# Designing an antibody against a DUF736 protein

How can an antibody complement a surface where acids and bases lie side by side among small, uncharged residues? A side chain that suits one neighbor may repel the next. The target here, a DUF736 domain-containing protein from Hyphomonadaceae, presents such a surface across its strands and loops. All structures and binding outcomes below come from computational prediction, not measurement.

Target sequence: MANALGYVSETKTGFEGALAMMNLSAAIRIEKNADKAEEAQPDYRIFAGETATEIGGGWMRKAKSSGREYVSLTLADPQIGPRRIYANLAPVKGKKGRHVILWNPKD

Starting antibody Fv: VH: EVQLVQSGAEVKKPGESLRISCKGSGYISTRSYTTWVRQMPGKGLEWMGRIILYNSNANYSPSFQGHVTISADKSISTAYLQWSSLKASDTAMYYCARMLKEGKGLKSYWGQGTLVTVSS VL: DIQMTQSPSSLSASVGDRVTITCRASQSEIVVVNWYQQKPGKAPKLLIYATNNLASGVPSRFSGSGSGTDFTLTISSLQPEDFATYYCQQILDAANRTFGQGTKVEIK

Modelled complex:
């Protein structure tokens, strides 16, 4: 995929894998937010790899054209840059539980 | 100071149960991974699995699934590795490890290792 | 399952030599690797994380590169303290973060 930022695999409580961008390689974890108490809070918290450094949030969305649920990501960290990165998880055909992180330019 | 301290060496017989521990001290979050690594005598490193202490979410290598249990007590920052029935082939050094952000990079912290000897 | 094959299994080198160790993933999708150093009787130490990032406190003579299925660890000028065994580890597969079999770097 032309706008792939990385790949993740499903876990019992979310997703984990890696970002592999031209200027950034990093492990990434996307964990269900078990502490969610209000609708404005994210459905997932995103961590830098094996660490507890939080780098973003995730939200369950529905695709307009198909009605399929997907996870929308916002990444915000000084090492990523001054701007937020928006991305979506999409299934990888033929690889059960594997997802690509697709860049979503919402500008 | 961040440290991982493992329980002491064990000498066991086949069929016995065993639980070894890895206790973190210092400013270690319960939301990071604690990883277990096996090293058989004279051999390389083997990834056994990892756990997130915060929610006890464990993943296992297929090679160890069903043979070991990884568990945690987050209140004392401790991960456990457990066998219900040891085999002679479980004779190895067992390490726990964590990674933390330190400055702009990462740094790994490892326990001192727990030597488990299972003599037939 | 992603298997990691290191090359060479061992090598002999002199202080000051440039050393290159390779690690190849069994699958062609994008893989991200860590590199570790282990000295006899000691726990491993992280050198490189996520393919090309230098771990904290690790000398700059160590570097990592690669993409796809092929990855390298380079030591630009080998020092006496660098004689050790080196391991790669793929970190993409959440269910099995496999290590390579190791590369022993010995004194020539």

Numbering is sequential along each chain. Each variant is compared with the working design, the best so far.

## Heavy-chain N57D+L100E

Heavy-chain N57D+L100E ranks higher than the start and becomes the working design. In CDR-H2, D57 keeps asparagine's hydrogen bond to target T13. In CDR-H3, L100 only grazed target T51, and E100 has no lasting contact. Heavy-chain S32 gains a bond to the target A52 backbone, but the contacts do not reveal which change helps.

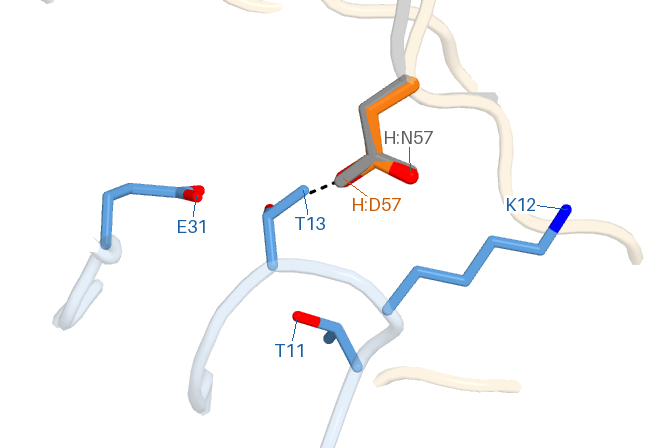
Heavy-chain N57D near target T11, K12, T13 and E31, with the old side chain gray, the new one orange and target residues blue. Only one of the repeated predictions is pictured each time, with dashes for its possible hydrogen bonds; the text goes by what most predictions agree on, which may be fewer bonds.

## Heavy-chain K101R+L106E and light-chain T51N+L92Y

Computed binding goes up with heavy-chain K101R+L106E and light-chain T51N+L92Y, and all are kept. R101 lies against target T53, which lysine only brushed, while E106 preserves contact with target T51. Light-chain N51 adds a hydrogen bond to target S25, and Y92 trades leucine's contact with target Y7 for a bond to R98. These polar gains plausibly outweigh the loss of light-chain N53's bond to S25.

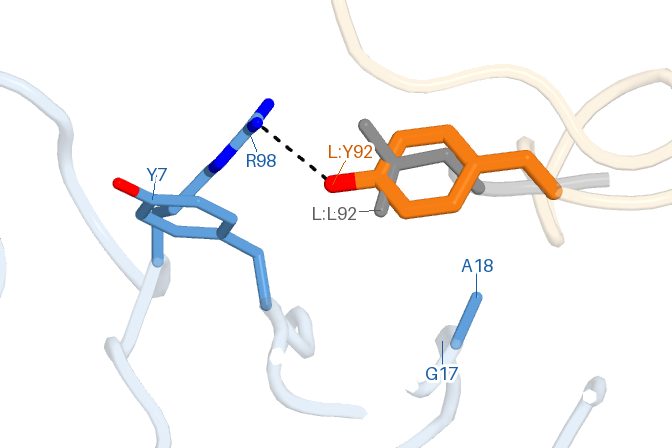
Light-chain L92Y beside target Y7, G17, A18 and R98.

## Heavy-chain S32R+I52V

Heavy-chain S32R+I52V scores far below the working design and is discarded. Position 52 makes little contact either way. In CDR-H1, R32 bonds to the backbone of target T51 instead of A52, and neighboring Y33 loses its backbone pairing with target E50. The long arginine may disturb the close fit between these loops.

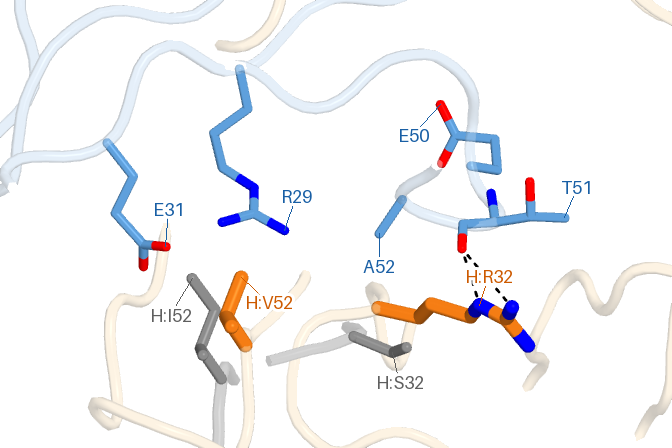
Heavy-chain S32R+I52V with target R29, E31, E50, T51 and A52.

## Heavy-chain Y33Q and light-chain Y92G

Heavy-chain Y33Q with light-chain Y92G is a better predicted binder, so both carry forward. Q33 retains the backbone pairing with target E50 but gives up tyrosine's contacts with E16 and R29. G92 forfeits the bond to target R98. Meanwhile, heavy-chain I52 settles against target R29, and N55 and N59 bond to target E31 and E16. Removing bulk may let CDR-H2 approach more closely.

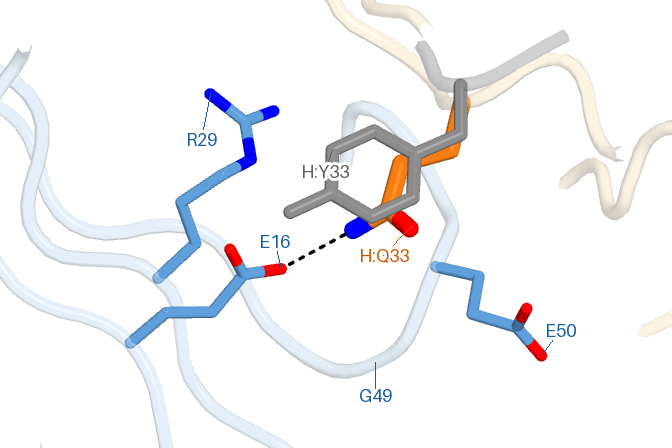
Heavy-chain Y33Q near target E16, R29, G49 and E50.

## Heavy-chain R31F+R50Y

With heavy-chain R31F+R50Y, computed binding drops sharply, and the variant is rejected. F31 still touches target F47 but loses arginine's salt bridges to E31 and D35 and its backbone bond to R29. Y50 reduces a salt bridge with target E16 to a hydrogen bond. Lost charge pairing is a likely cause, although the changes cannot be separated.

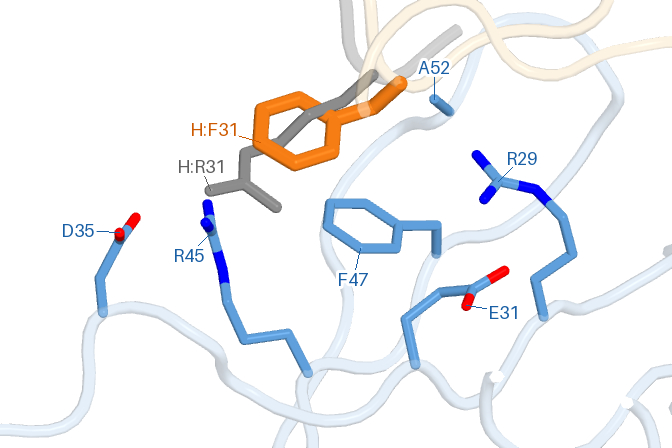
Heavy-chain R31F among target R29, E31, D35, R45, F47 and A52.

## Heavy-chain Q33Y and light-chain N51T

Heavy-chain Q33Y plus light-chain N51T ranks lower, leaving the working design unchanged. Y33 recovers its contacts with target E16 and R29, while T51 loses asparagine's hydrogen bond to target S25. Either that loss or the returning ring could be responsible.

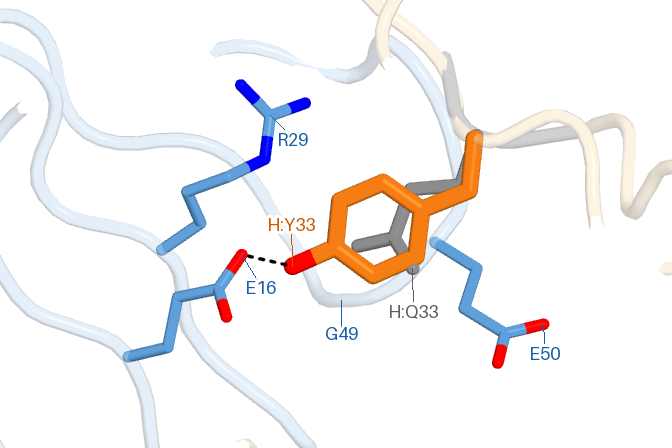
Heavy-chain Q33Y beside target E16, R29, G49 and E50.

## Heavy-chain Y54N and light-chain E29L

Heavy-chain Y54N with light-chain E29L scores about level and is not adopted. N54 loses tyrosine's hydrogen bond to target D35. In CDR-L1, L29 still touches target Y7 but cannot form glutamate's salt bridges to K95 and R98. Such pairs may contribute little when water competes for the charges.

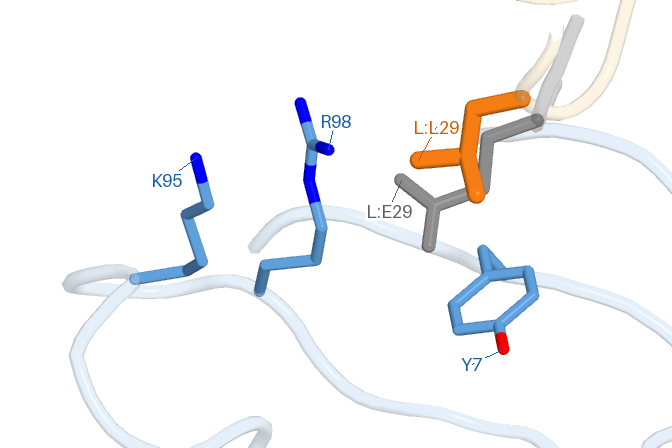
Light-chain E29L with target Y7, K95 and R98.

## Light-chain G92Y+A95S

Light-chain G92Y+A95S is expected to be a stronger binder and becomes the working design. Where glycine scarcely reached the target, Y92 rests against R98 and hydrogen-bonds to it. Light-chain I30 and V32 also gain contacts with target A20, S25 and A27, though heavy-chain N55 and N59 lose their bonds. Position 95 makes no persistent contact, so tyrosine is the likelier contributor. Its earlier removal may have been a cost masked by heavy-chain Y33Q.

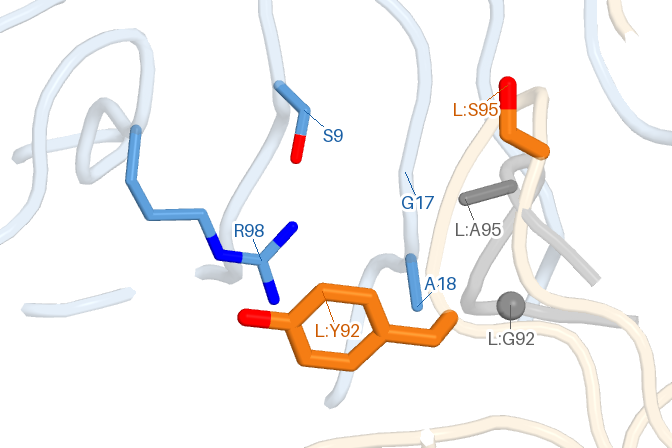
Light-chain G92Y+A95S near target S9, G17, A18 and R98.

## Heavy-chain N59S+E100T

Computed binding is essentially unchanged by heavy-chain N59S+E100T, so the working design stays. S59 loses a marginal contact with target T11, and position 100 skims target T51 as either residue. Both positions appear peripheral.

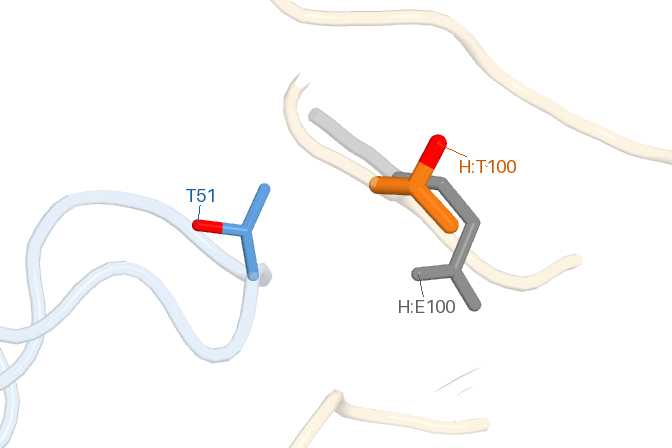
Heavy-chain E100T beside target T51.

## Heavy-chain Q33Y and light-chain Y92W

Heavy-chain Q33Y with light-chain Y92W is a poorer predicted binder and is set aside. W92 spreads across target Y7, V8, G17 and R98 but loses the hydrogen bond to R98. Y33 lacks the bond that Q33 makes to target E16 in the working design, and heavy-chain R50 loses its salt bridge there. Larger rings seem to add surface contact at the expense of polar pairing.

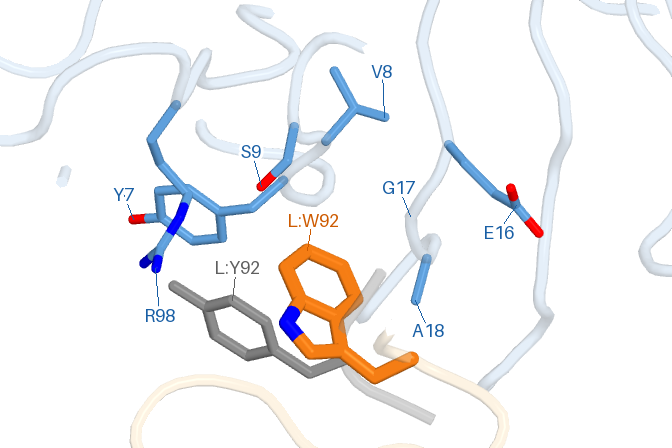
Light-chain Y92W among target Y7, V8, S9, E16, G17, A18 and R98.

## Heavy-chain R50D+N59Q+M99R and light-chain R97K

Heavy-chain R50D+N59Q+M99R with light-chain R97K ranks far lower and is dropped. Previously, heavy-chain R50 paired with target E16, N59 grazed T11 and M99 lay against E50, while light-chain R97 bridged E16 and E50. The variant has no reliably predicted binding arrangement, so its contacts are unknown. Repulsion between D50 and target E16 is one plausible cause.

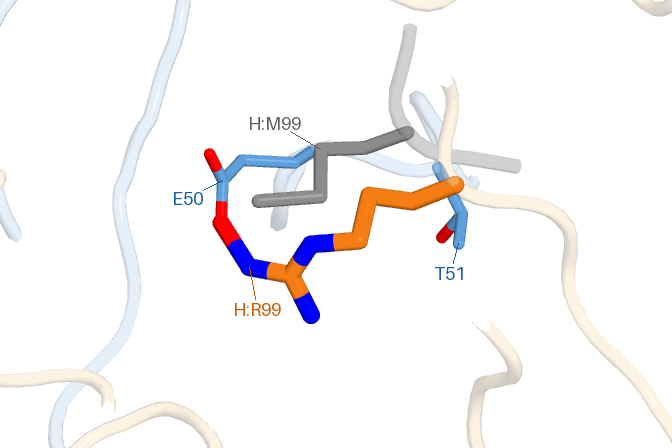
Heavy-chain M99R with target E50 and T51.

## Heavy-chain Q33P+E106V

Heavy-chain Q33P+E106V ranks about the same and is not retained. Proline, lacking a backbone NH, still touches target E50 but loses the hydrogen bonds to E50 and E16. V106 meets target T51 as glutamate did. Position 33's bonds therefore appear dispensable in this setting.

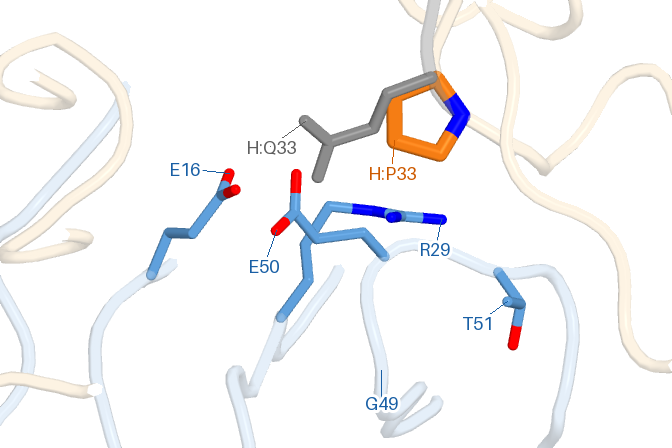
Heavy-chain Q33P near target E16, R29, G49, E50 and T51.

## Heavy-chain R50Y and light-chain I30M

Heavy-chain R50Y plus light-chain I30M is expected to be a much weaker binder and is rejected. M30 keeps isoleucine's contacts with target Y7 and A20 and adds G6. Y50 again replaces the salt bridge to target E16 with a hydrogen bond, while heavy-chain R31, Q33 and D57 lose polar links. The recurrence suggests that position 50 needs its positive charge.

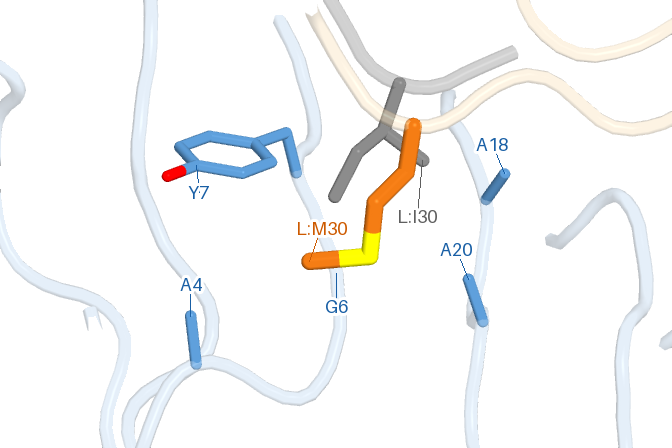
Light-chain I30M beside target A4, G6, Y7, A18 and A20.

## Heavy-chain R101G and light-chain E29I

Computed binding goes down steeply with heavy-chain R101G and light-chain E29I, and neither is kept. I29 loses the salt bridges to target K95 and R98, and light-chain D93 loses its bond to S9. The variant with E29L tolerated losing those bridges, so suspicion falls on isoleucine's branched shape or on G101. Heavy-chain R101 only brushes target T51, T53 and Q79, but glycine could loosen CDR-H3.

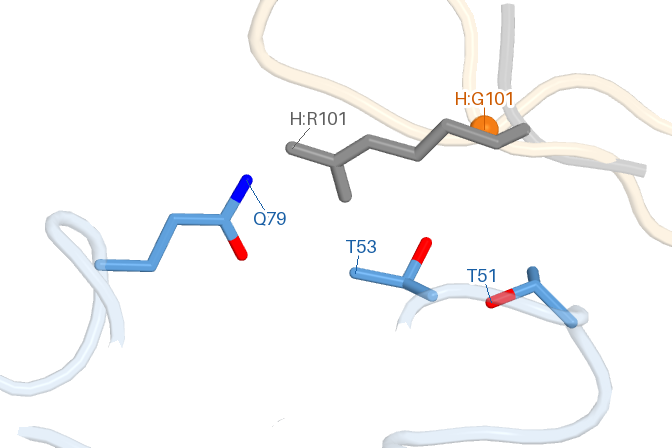
Heavy-chain R101G near target T51, T53 and Q79.

## Heavy-chain I52T+R101I and light-chain Y92D+D93E

Heavy-chain I52T+R101I with light-chain Y92D+D93E scores far below the working design and is discarded. T52 withdraws from target R29, while I101 gains contact with T51. In CDR-L3, D92 loses tyrosine's hold on target R98 despite its complementary charge, probably because it is too short. E93 exchanges a bond to target S9 for contact with Y7. No single loss can be blamed.

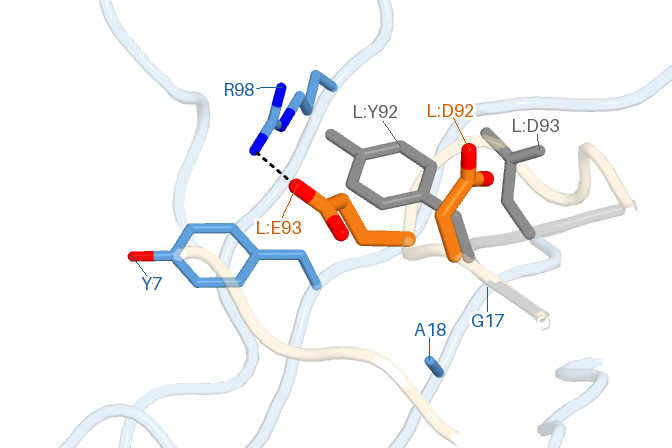
Light-chain Y92D+D93E with target Y7, G17, A18 and R98, the old binder laid onto the new pose.

## Heavy-chain R31W+R101T

Heavy-chain R31W+R101T is a much poorer predicted binder and is not adopted. W31 keeps the backbone bond to target R29 and contact with F47, but cannot form salt bridges with E31 and D35. T101, like arginine, makes only glancing contact. Heavy-chain Q33 also detaches from target E16 and E50, suggesting that CDR-H1 shifts without its charged anchor.

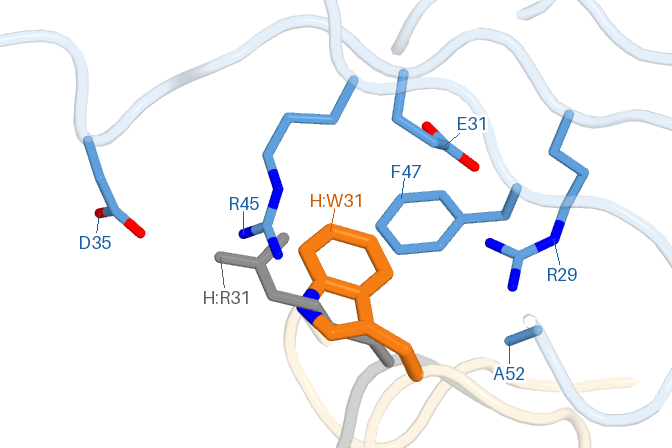
Heavy-chain R31W among target R29, E31, D35, R45, F47 and A52.

## What the predictions favor

The best design carries heavy-chain Y33Q+N57D+L100E+K101R+L106E and light-chain T51N+L92Y+A95S. It ranks far above the start, with a confidently predicted interface.

Final sequence: VH: EVQLVQSGAEVKKPGESLRISCKGSGYISTRSQTTWVRQMPGKGLEWMGRIILYNSDANYSPSFQGHVTISADKSISTAYLQWSSLKASDTAMYYCARMEREGKGEKSYWGQGTLVTVSS VL: DIQMTQSPSSLSASVGDRVTITCRASQSEIVVVNWYQQKPGKAPKLLIYANNNLASGVPSRFSGSGSGTDFTLTISSLQPEDFATYYCQQIYDASNRTFGQGTKVEIK

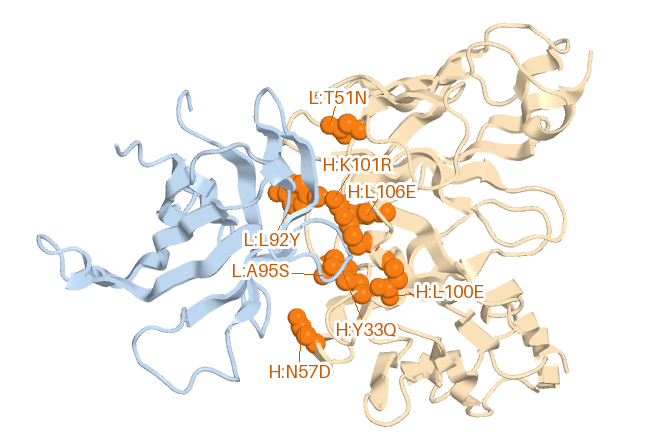
The final complex, with the target pale blue, the binder pale orange and side chains that differ from the start as orange spheres.

Because changes came in groups, preferences at individual positions remain inferences. The predictions chiefly favor arginines facing the target's acids: heavy-chain R31 at E31 and D35, heavy-chain R50 at E16, and light-chain R97 at E16 and E50. They also favor heavy-chain R101, although its sparse contacts do not explain why.

Around these charges, the predictions favor light-chain Y92 reaching target R98, short polar side chains at light-chain N51 and D93 for target S25 and S9, and heavy-chain D57 for target T13. Aliphatic light-chain I30 and V32 cover target Y7, A20 and S25 through A27, while heavy-chain I52 meets R29. Beside the target's E50 loop, a small residue at heavy-chain 32 and glutamine or proline at 33 appear suitable. Heavy-chain 59, 100 and 106 seem more permissive.

The changes to avoid, by these predictions, are aromatic replacements for heavy-chain R31 or R50, an acid facing target E16, loss of heavy-chain R101, and added bulk at heavy-chain 32 or 33.